Side-chain preferences of a nanobody against a secreted actinomycete protein

The starting design is a 123-residue nanobody that rests all three of its complementarity-determining regions (CDRs) on a loop-rich, acidic face of a secreted protein from Actinomycetes. All structures and binding effects described here are computational estimates, and none has been tested by experiment.

Target sequence: MSRPLLLLDVDGVLNPHGTTQPPVGYTEHHLFPEDEEPVRINPTHGAWITEASTVLDIAWATSWNDEANQLLAPLLHITPLPVITMPAPPFDPSDKIPLIAAYAQQRPAAWIDDLHTPEARSWAATRTNPTLLITADPTIGLTRDAIDHVIAWAKALDTPLTNP

Starting nanobody: QVQLQESGGGLVQAGDSLRLSCAASGRPIYDYRVGWFRQAPGKEREFVAASRLSAYYGDSVKGRFTISRNNAKNTVYLQMNSLKPEDTAVYYCVADGYYRPRSRSDESLYAYWGQGTQVTVSS

Predicted starting complex, target first:
């Protein structure tokens, strides 16, 4: 039996943006010299991802593609995660939906992103398997409450109807 | 799909001000980075301004141009003050589904483009 999925975005989630100063606990990294804002990372998120991995299979659902493992995973002190390959720019946020749907198939799935389009919400609402969308504030990023919610949701799925 | 329609271009004299509007339809612009590029005859497109959570400007217009938005009207504005003949160009409204703080000046990132509005600044 396949474990539930956690589909994890980077920008606006692990990498908050749109403010002049990083949030408390974040450090700035100039990973992309041509970008006008540095990447902002909180290493504490690595521990949260590792904790979530005890009950969910986690995959990158991010336009970073392989760079999430090459550049972020070391900073978060996590091992590489599977990557759902996203198309190159130009990119509409709804372009994630067919790729996420193909990866998730019939598995229960949680998806953390800073933007869930109407297509994303419709996809989640029409699935027969449990689906949880958590929309992060892109200026704040991933919160402990969001991670607690996903973990609790996943544990509730591990309580099957039984005839023992 | 986002659809963008510019308006407010025209002929003005050097030193004048002009305000461009970009009306968006199909999606709320709150979810998008929206901005402006311009192209003078015989030149490559040049980044002018972009905004989503913060506003950013090209070096040639910084201090003279201001980008703003009205999310309720689904409209983005470019206020152009102290216009120069060098500002003569077709101005394009652009939008993308901003997902990383990438260079705002990279035109290949923008999925949606308006048809353009002509601004002509006479000396």
């Amino acid at each position: 039996m396949s474990r539930p999925l956690l589909l994890l975005d980077v920008d606006g989630v692990l990498n908050p943006h749109g403010t002049t100063q990083p949030p408390v606990g974040y450090t700035e990294h100039h990973l992309f010299p041509e970008d006008e804002e540095p990447v902002r990372i909180n290493p504490t998120h690595g521990a949260w991802i590792t904790e979530a991995s005890t009950v969910l299979d986690i995959a990158w659902a991010t336009s970073w593609n392989d760079e999430a493992n090459q550049l972020l995973a070391p900073l978060l002190h996590i091992t590489p995660l599977p990557v759902i390959t996203m198309p190159a720019p130009p990119f509409d946020p709804s372009d994630k939906i067919p790729l996420i749907a193909a990866y998730a198939q019939q598995r229960p799935a949680a998806w953390i992103d800073d933007l869930h389009t109407p297509e994303a919400r419709s996809w989640a609402a029409t699935r027969t398997n449990p689906t949880l969308l958590i929309t992060a504030d892109p200026t704040i990023g991933l919160t402990r409450d969001a991670i607690d919610h996903v973990i609790a949701w996943a544990k509730a799925l591990d309580t099957p109807l039984t005839n023992p | 799909q986002v659809q963008l329609q510019e308006s407010g271009g025209g002929l003005v004299q050097a030193g004048d001000s002009l305000r461009l509007s970009c009306a968006a339809s199909g999606r709320p612009i709150y979810d998008y980075r929206v901005g402006w590029f311009r192209q003078a005859p015989g030149k490559e497109r040049e980044f002018v301004a972009a905004s989503r959570l913060s506003a950013y400007y090209g070096d040639s217009v910084k201090g003279r141009f201001t980008i703003s938005r009205n999310n309720a009207k689904n409209t983005v504005y470019l206020q152009m003050n102290s216009l120069k003949p060098e500002d003569t160009a077709v101005y394009y409204c652009v939008a993308d589904g901003y997902y990383r703080p990438r260079s705002r000046s990279d035109e290949s990132l923008y999925a949606y483009w308006g048809q353009g509005t002509q601004v002509t600044v006479s000396s």

Residues are numbered sequentially along each chain, without an antibody numbering scheme. In CDR1, Arg27 pairs with target Glu119, and Asp31 lies against target Leu115. In CDR2, Leu53 rests on target His17 and Gly18. CDR3 supplies Arg100 and Arg104, which form salt bridges with target Asp35, Glu36, Glu37 and Glu67. Each round mutates the reference, meaning the best design so far.

In the first round, p.Ser54Tyr/p.Tyr99Glu is predicted to leave binding about level with the reference. Ser54 hydrogen-bonds to the backbone of target Gly18, whereas Tyr54 bonds to that of Thr19 and lies along Gly18 to Thr20. In CDR3, the loosely engaged Tyr99 becomes a carboxylate near target Asp9 and Asp113. Added packing and charge repulsion may cancel, and the starting design remains the reference.

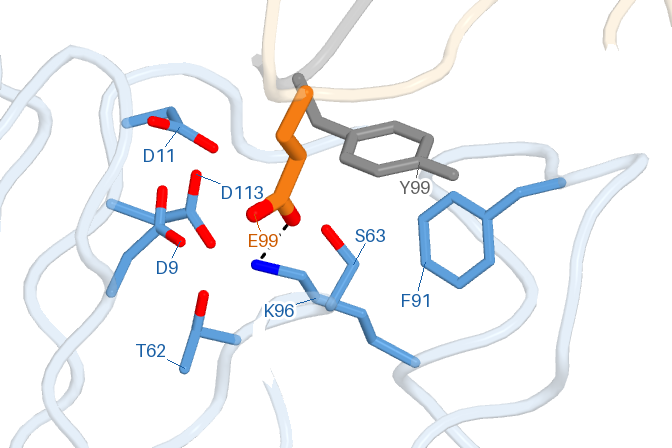
The p.Tyr99Glu site near target Asp9, Asp11 and Asp113, with the old side chain gray, the new one orange and target residues blue. Throughout, dashed lines are the polar contacts of just the one model drawn; the text goes by what most predictions agree on, which may be fewer bonds.

Following p.Asp31Asn/p.Leu53Ser/p.Tyr99Glu, predicted binding is enhanced. The pose shifts, and Asn31, still against target Leu115, hydrogen-bonds to the side chain and backbone of Asp114, an acid that aspartate would tend to repel. Ser53 trades leucine's packing for hydrogen bonds to target Gly18 and Glu37. Glu99 again sits among target acids, so the gain may come despite it. All three mutations enter the reference.

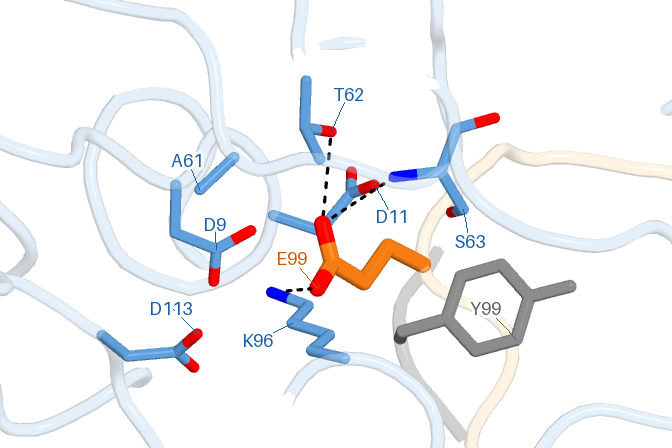
The p.Tyr99Glu site with target Asp9, Asp11, Ser63 and Lys96.

If p.Asp96Pro/p.Gly97Ala/p.Leu109Thr is applied, the reference is expected to remain by far the better binder. Previously, Asp96 and Gly97 grazed target Phe91 while Leu109 lay against target Pro89. The variant cannot be placed reliably, so contacts offer no explanation. Proline might distort the base of CDR3, but its effect is not isolated.

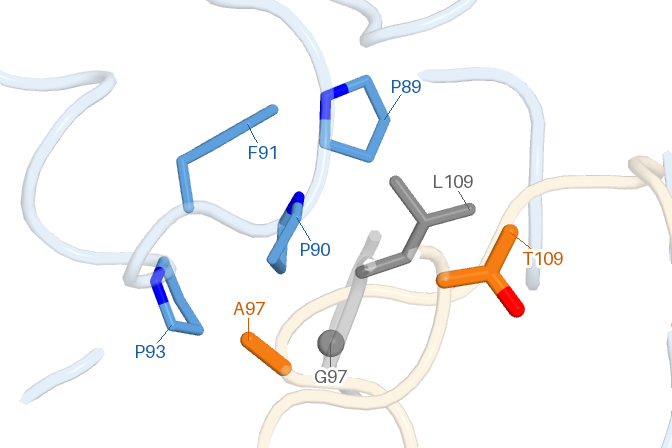
The p.Gly97Ala/p.Leu109Thr sites with target Pro89, Pro90, Phe91 and Pro93.

After p.Gly97Asn/p.Tyr112Phe, modelled binding is essentially unchanged. Asn97 reaches target Pro93, which glycine only brushed. Phe112 stays against target Asp92 but lacks the hydroxyl that bonded to it. A small gain may offset a small loss, and neither mutation is kept.

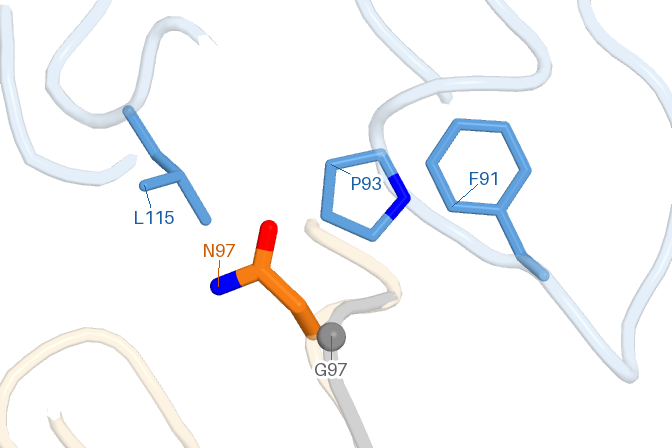
The p.Gly97Asn site with target Phe91, Pro93 and Leu115.

Once p.Ser53Arg/p.Ser54Asp is introduced, the predicted interaction weakens sharply. Arg53 lies against target Gly18 and Thr139 without serine's hydrogen bonds. Asp54, like the serine before it, makes little contact, and binder Asn31 loses its bond to target Asp114. Arginine may be too bulky here, even on an acidic surface. The reference stands.

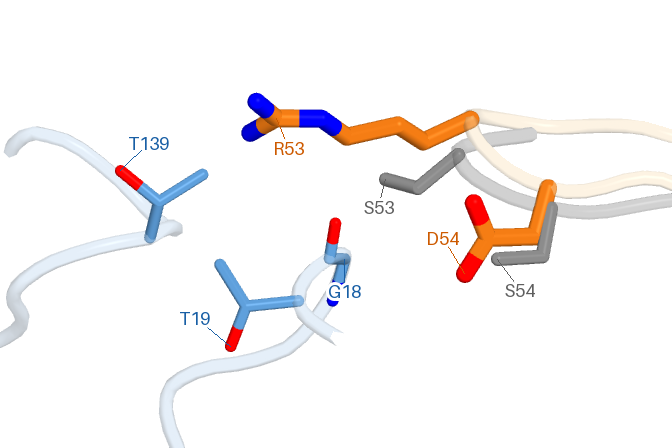
The p.Ser53Arg/p.Ser54Asp sites with target Gly18, Thr19 and Thr139, the old binder overlaid on the new pose.

The next round examines p.Tyr56Pro/p.Pro101Ile, and computed binding is greatly diminished. Tyr56 lay against target Glu36, but proline finds no lasting partner. Pro101 fitted against target Phe32, Asp35 and Trp64, whereas isoleucine meets His17 instead. Removing one proline and adding another plausibly reshapes both loops, and the pair is discarded.

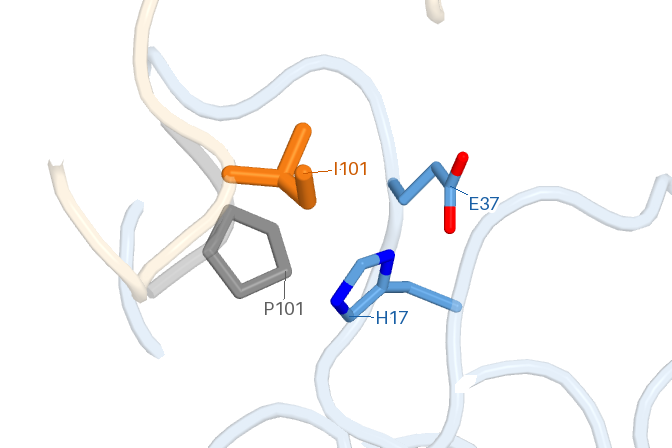
The p.Pro101Ile site with target His17 and Glu37, the old binder overlaid on the new pose.

Against the reference, the reversion p.Ser53Leu is predicted to give a poorer binder. Leucine touches target His17, Gly18 and Pro138 but cannot reproduce serine's hydrogen bonds, and the bond from binder Asn31 to target Asp114 also disappears. This single mutation suggests that a small polar residue suits the site better than a hydrophobic one. Ser53 stays.

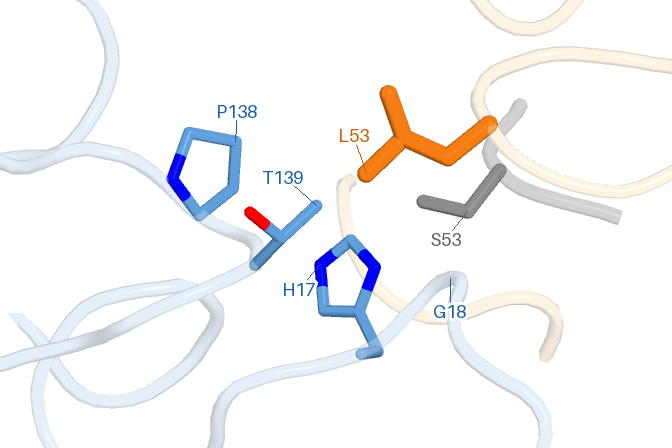
The p.Ser53Leu site with target His17, Gly18 and Pro138, the old binder overlaid on the new pose.

Following p.Arg27Lys/p.Tyr98Gln/p.Arg102Tyr, predicted binding is reduced. Lys27 preserves the salt bridges to target Asp92 and Glu119 but leaves Thr117. Of Tyr98's partners, target Ser63, Pro89 and Phe91, glutamine keeps only Phe91. Tyr102 moves a backbone hydrogen bond from target Asp35 to Glu36 and removes a positive charge. Any of these could contribute, and none is retained.

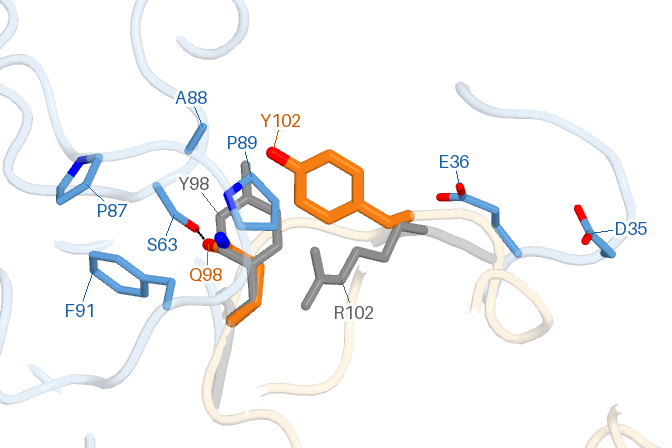
The p.Tyr98Gln/p.Arg102Tyr sites with target Asp35, Glu36, Ser63, Pro89 and Phe91.

With p.Arg27Lys alone, the reference is expected to remain the better binder. Lysine still pairs with target Asp92, but now loses Glu119 as well as Thr117. Both lysine variants give up the Thr117 contact, suggesting that arginine's reach and flat guanidinium group matter beyond its charge. Arg27 is kept.

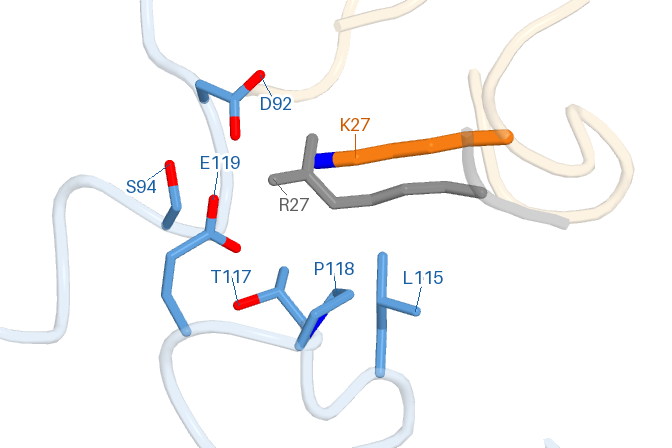
The p.Arg27Lys site with target Asp92, Thr117 and Glu119.

After p.Tyr32Leu/p.Ser54Gly/p.Ser103Val, binding is tentatively predicted to fall. Leu32 gives up the aromatic ring's contact with target Pro93 and Leu115. Gly54 makes no lasting contact, and neighbouring Ser53 loses its bond to target Gly18. Val103 sits closer to target Glu34 than serine did, apparently without compensating. The reference is unchanged.

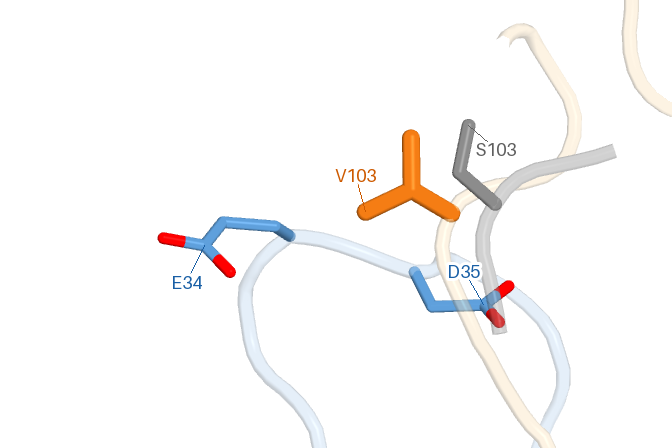
The p.Ser103Val site with target Glu34 and Asp35.

Once p.Tyr30Trp/p.Ala111Leu is introduced, the modelled interaction strengthens. Tyr30 rested on target Pro138, and the broader indole also covers Asp137. Ala111 scarcely reached the target, whereas leucine settles against its Pro90 and Asp92. Both plausibly bury more surface beside prolines, although their contributions cannot be separated. This design becomes the reference.

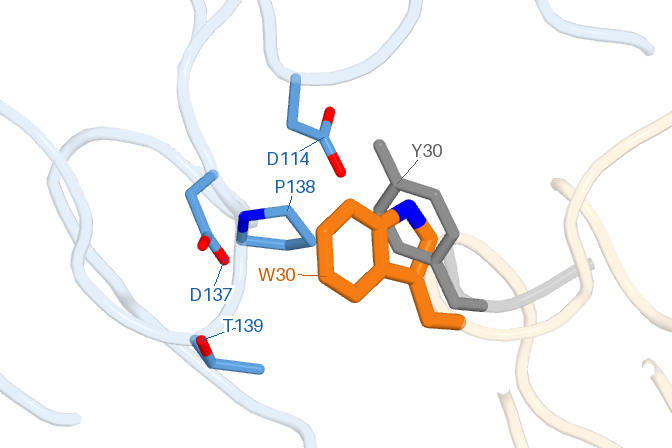
The p.Tyr30Trp site with target Asp137, Pro138 and Thr139.

Here p.Ser54Tyr is examined alone, and predicted binding is enhanced. Serine only brushed target Glu37. The tyrosine lies against target Thr20, Glu28 and Pro38 and hydrogen-bonds to Glu28 and Arg40, a mixed patch suited to a ring with a polar tip. Its failure to help in the first round may reflect the different pose or the accompanying Glu99. Tyr54 is carried forward.

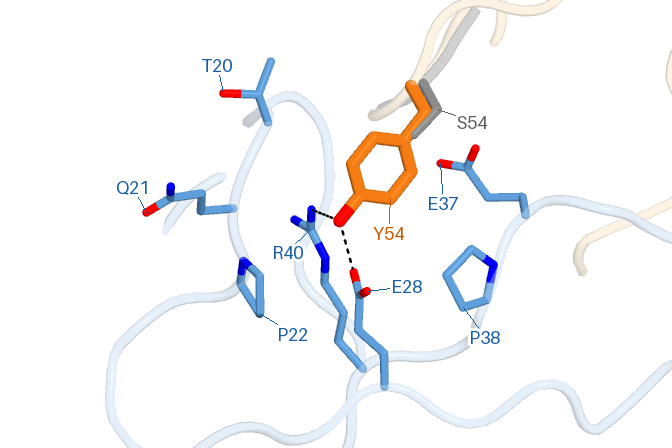
The p.Ser54Tyr site with target Thr20, Glu28, Pro38 and Arg40.

Against this reference, p.Gly97Leu/p.Leu109Glu is predicted to leave binding much the same. Leu97 meets target Pro93, as asparagine did, while Glu109 largely relinquishes leucine's contact with target Pro89. The effects may balance, or both positions may be permissive. Neither mutation is adopted.

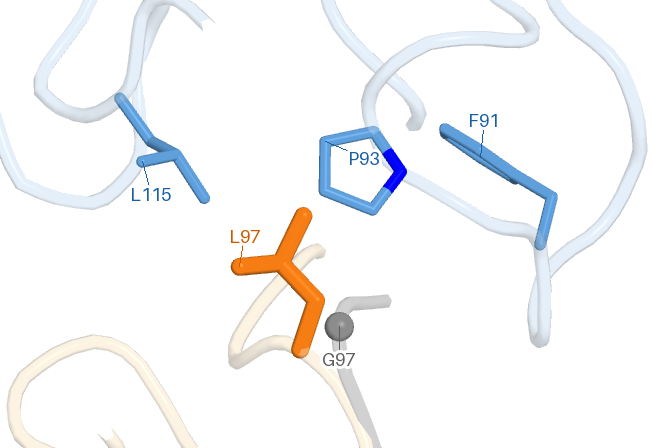
The p.Gly97Leu site with target Phe91, Pro93 and Leu115.

Following p.Ser105Arg, computed binding is effectively unaltered. Serine had no lasting partner, and arginine forms a salt bridge with target Glu36. However, binder Arg104 switches from Glu36 to Glu37, and binder Arg52 loses its bridge to target Asp11. The added charge seems mainly to redistribute pairings, so Ser105 remains.

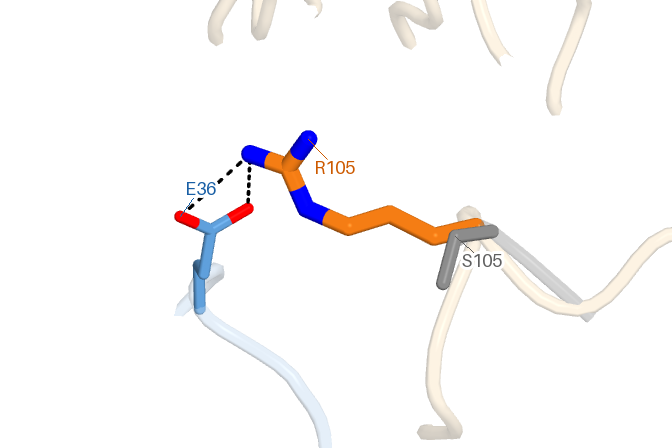
The p.Ser105Arg site with target Glu36.

If p.Arg52Tyr/p.Pro101Leu is applied, the reference is expected to stay ahead. Tyr52 hydrogen-bonds to target His17 but cannot replace arginine's salt bridge to Asp11. Leu101 gains a backbone bond to target Asp35 and touches Glu37, yet leaves Phe32, as isoleucine did. Either loss could explain the decline, and the pair is set aside.

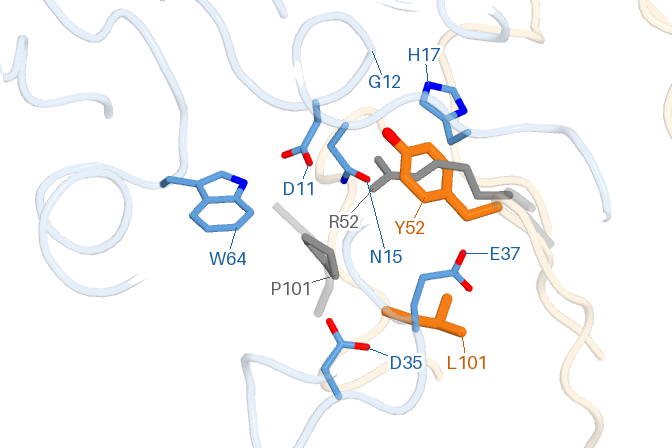
The p.Arg52Tyr/p.Pro101Leu sites with target Asp11, His17, Asp35 and Glu37.

After p.Asn31Val/p.Ser53Leu, modelled binding is much reduced. Val31 touches target Thr117 instead of bonding to Asp114, and Leu53 meets target Pro138 instead of bonding to Gly18 and Glu37. The pose shifts, taking binder Trp30 away from target Asp137 and Pro138. The two polar residues probably help to hold the nanobody in register, and both are retained.

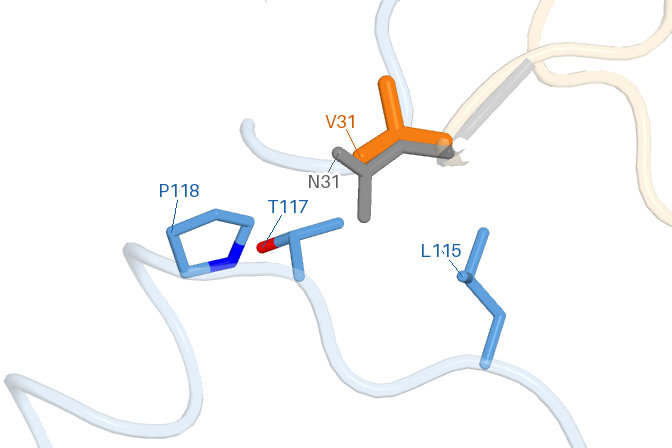
The p.Asn31Val site with target Leu115, Thr117 and Pro118, the old binder overlaid on the new pose.

The best design therefore carries p.Tyr30Trp/p.Asp31Asn/p.Leu53Ser/p.Ser54Tyr/p.Tyr99Glu/p.Ala111Leu. It is predicted to bind far better than the starting nanobody, with a confidently modelled interface.

Best design: QVQLQESGGGLVQAGDSLRLSCAASGRPIWNYRVGWFRQAPGKEREFVAASRSYAYYGDSVKGRFTISRNNAKNTVYLQMNSLKPEDTAVYYCVADGYERPRSRSDESLYLYWGQGTQVTVSS

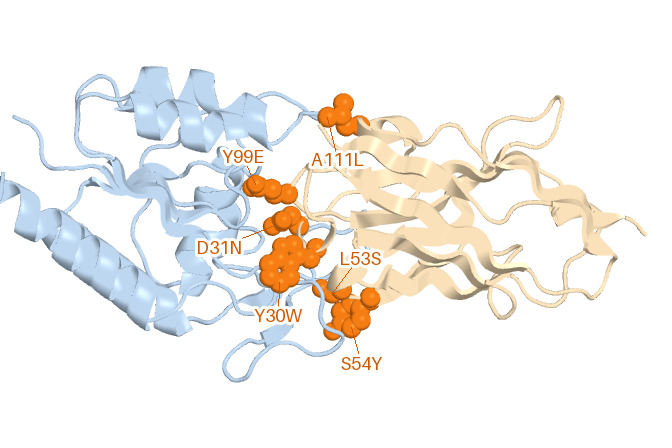
The final complex, with the target pale blue, the binder pale orange and side chains that differ from the start as orange spheres.

The predictions favor a binder that combines well-placed hydrogen bonds with broad packing. Single mutations support arginine at position 27, spanning target Asp92 and Glu119; serine at 53, bonding to target Gly18 and Glu37; and tyrosine at 54, reaching target Glu28 and Arg40. Grouped mutations point to a neutral amide at 31 for target Asp114, large hydrophobic side chains at 30 and 111 for target Pro138 and Pro90, and retention of Tyr32, Arg52, Tyr56, Tyr98 and Pro101. Binder Arg100 and Arg104 meet the target's acidic loop around Glu34 to Glu36 but were never varied, while Glu99 faces like charges and has no demonstrated benefit. The models argue against bulk at 53, lysine at 27 and, less certainly, new prolines in the binding loops. Extra positive charge at 105 brings no predicted gain, even against so acidic a target.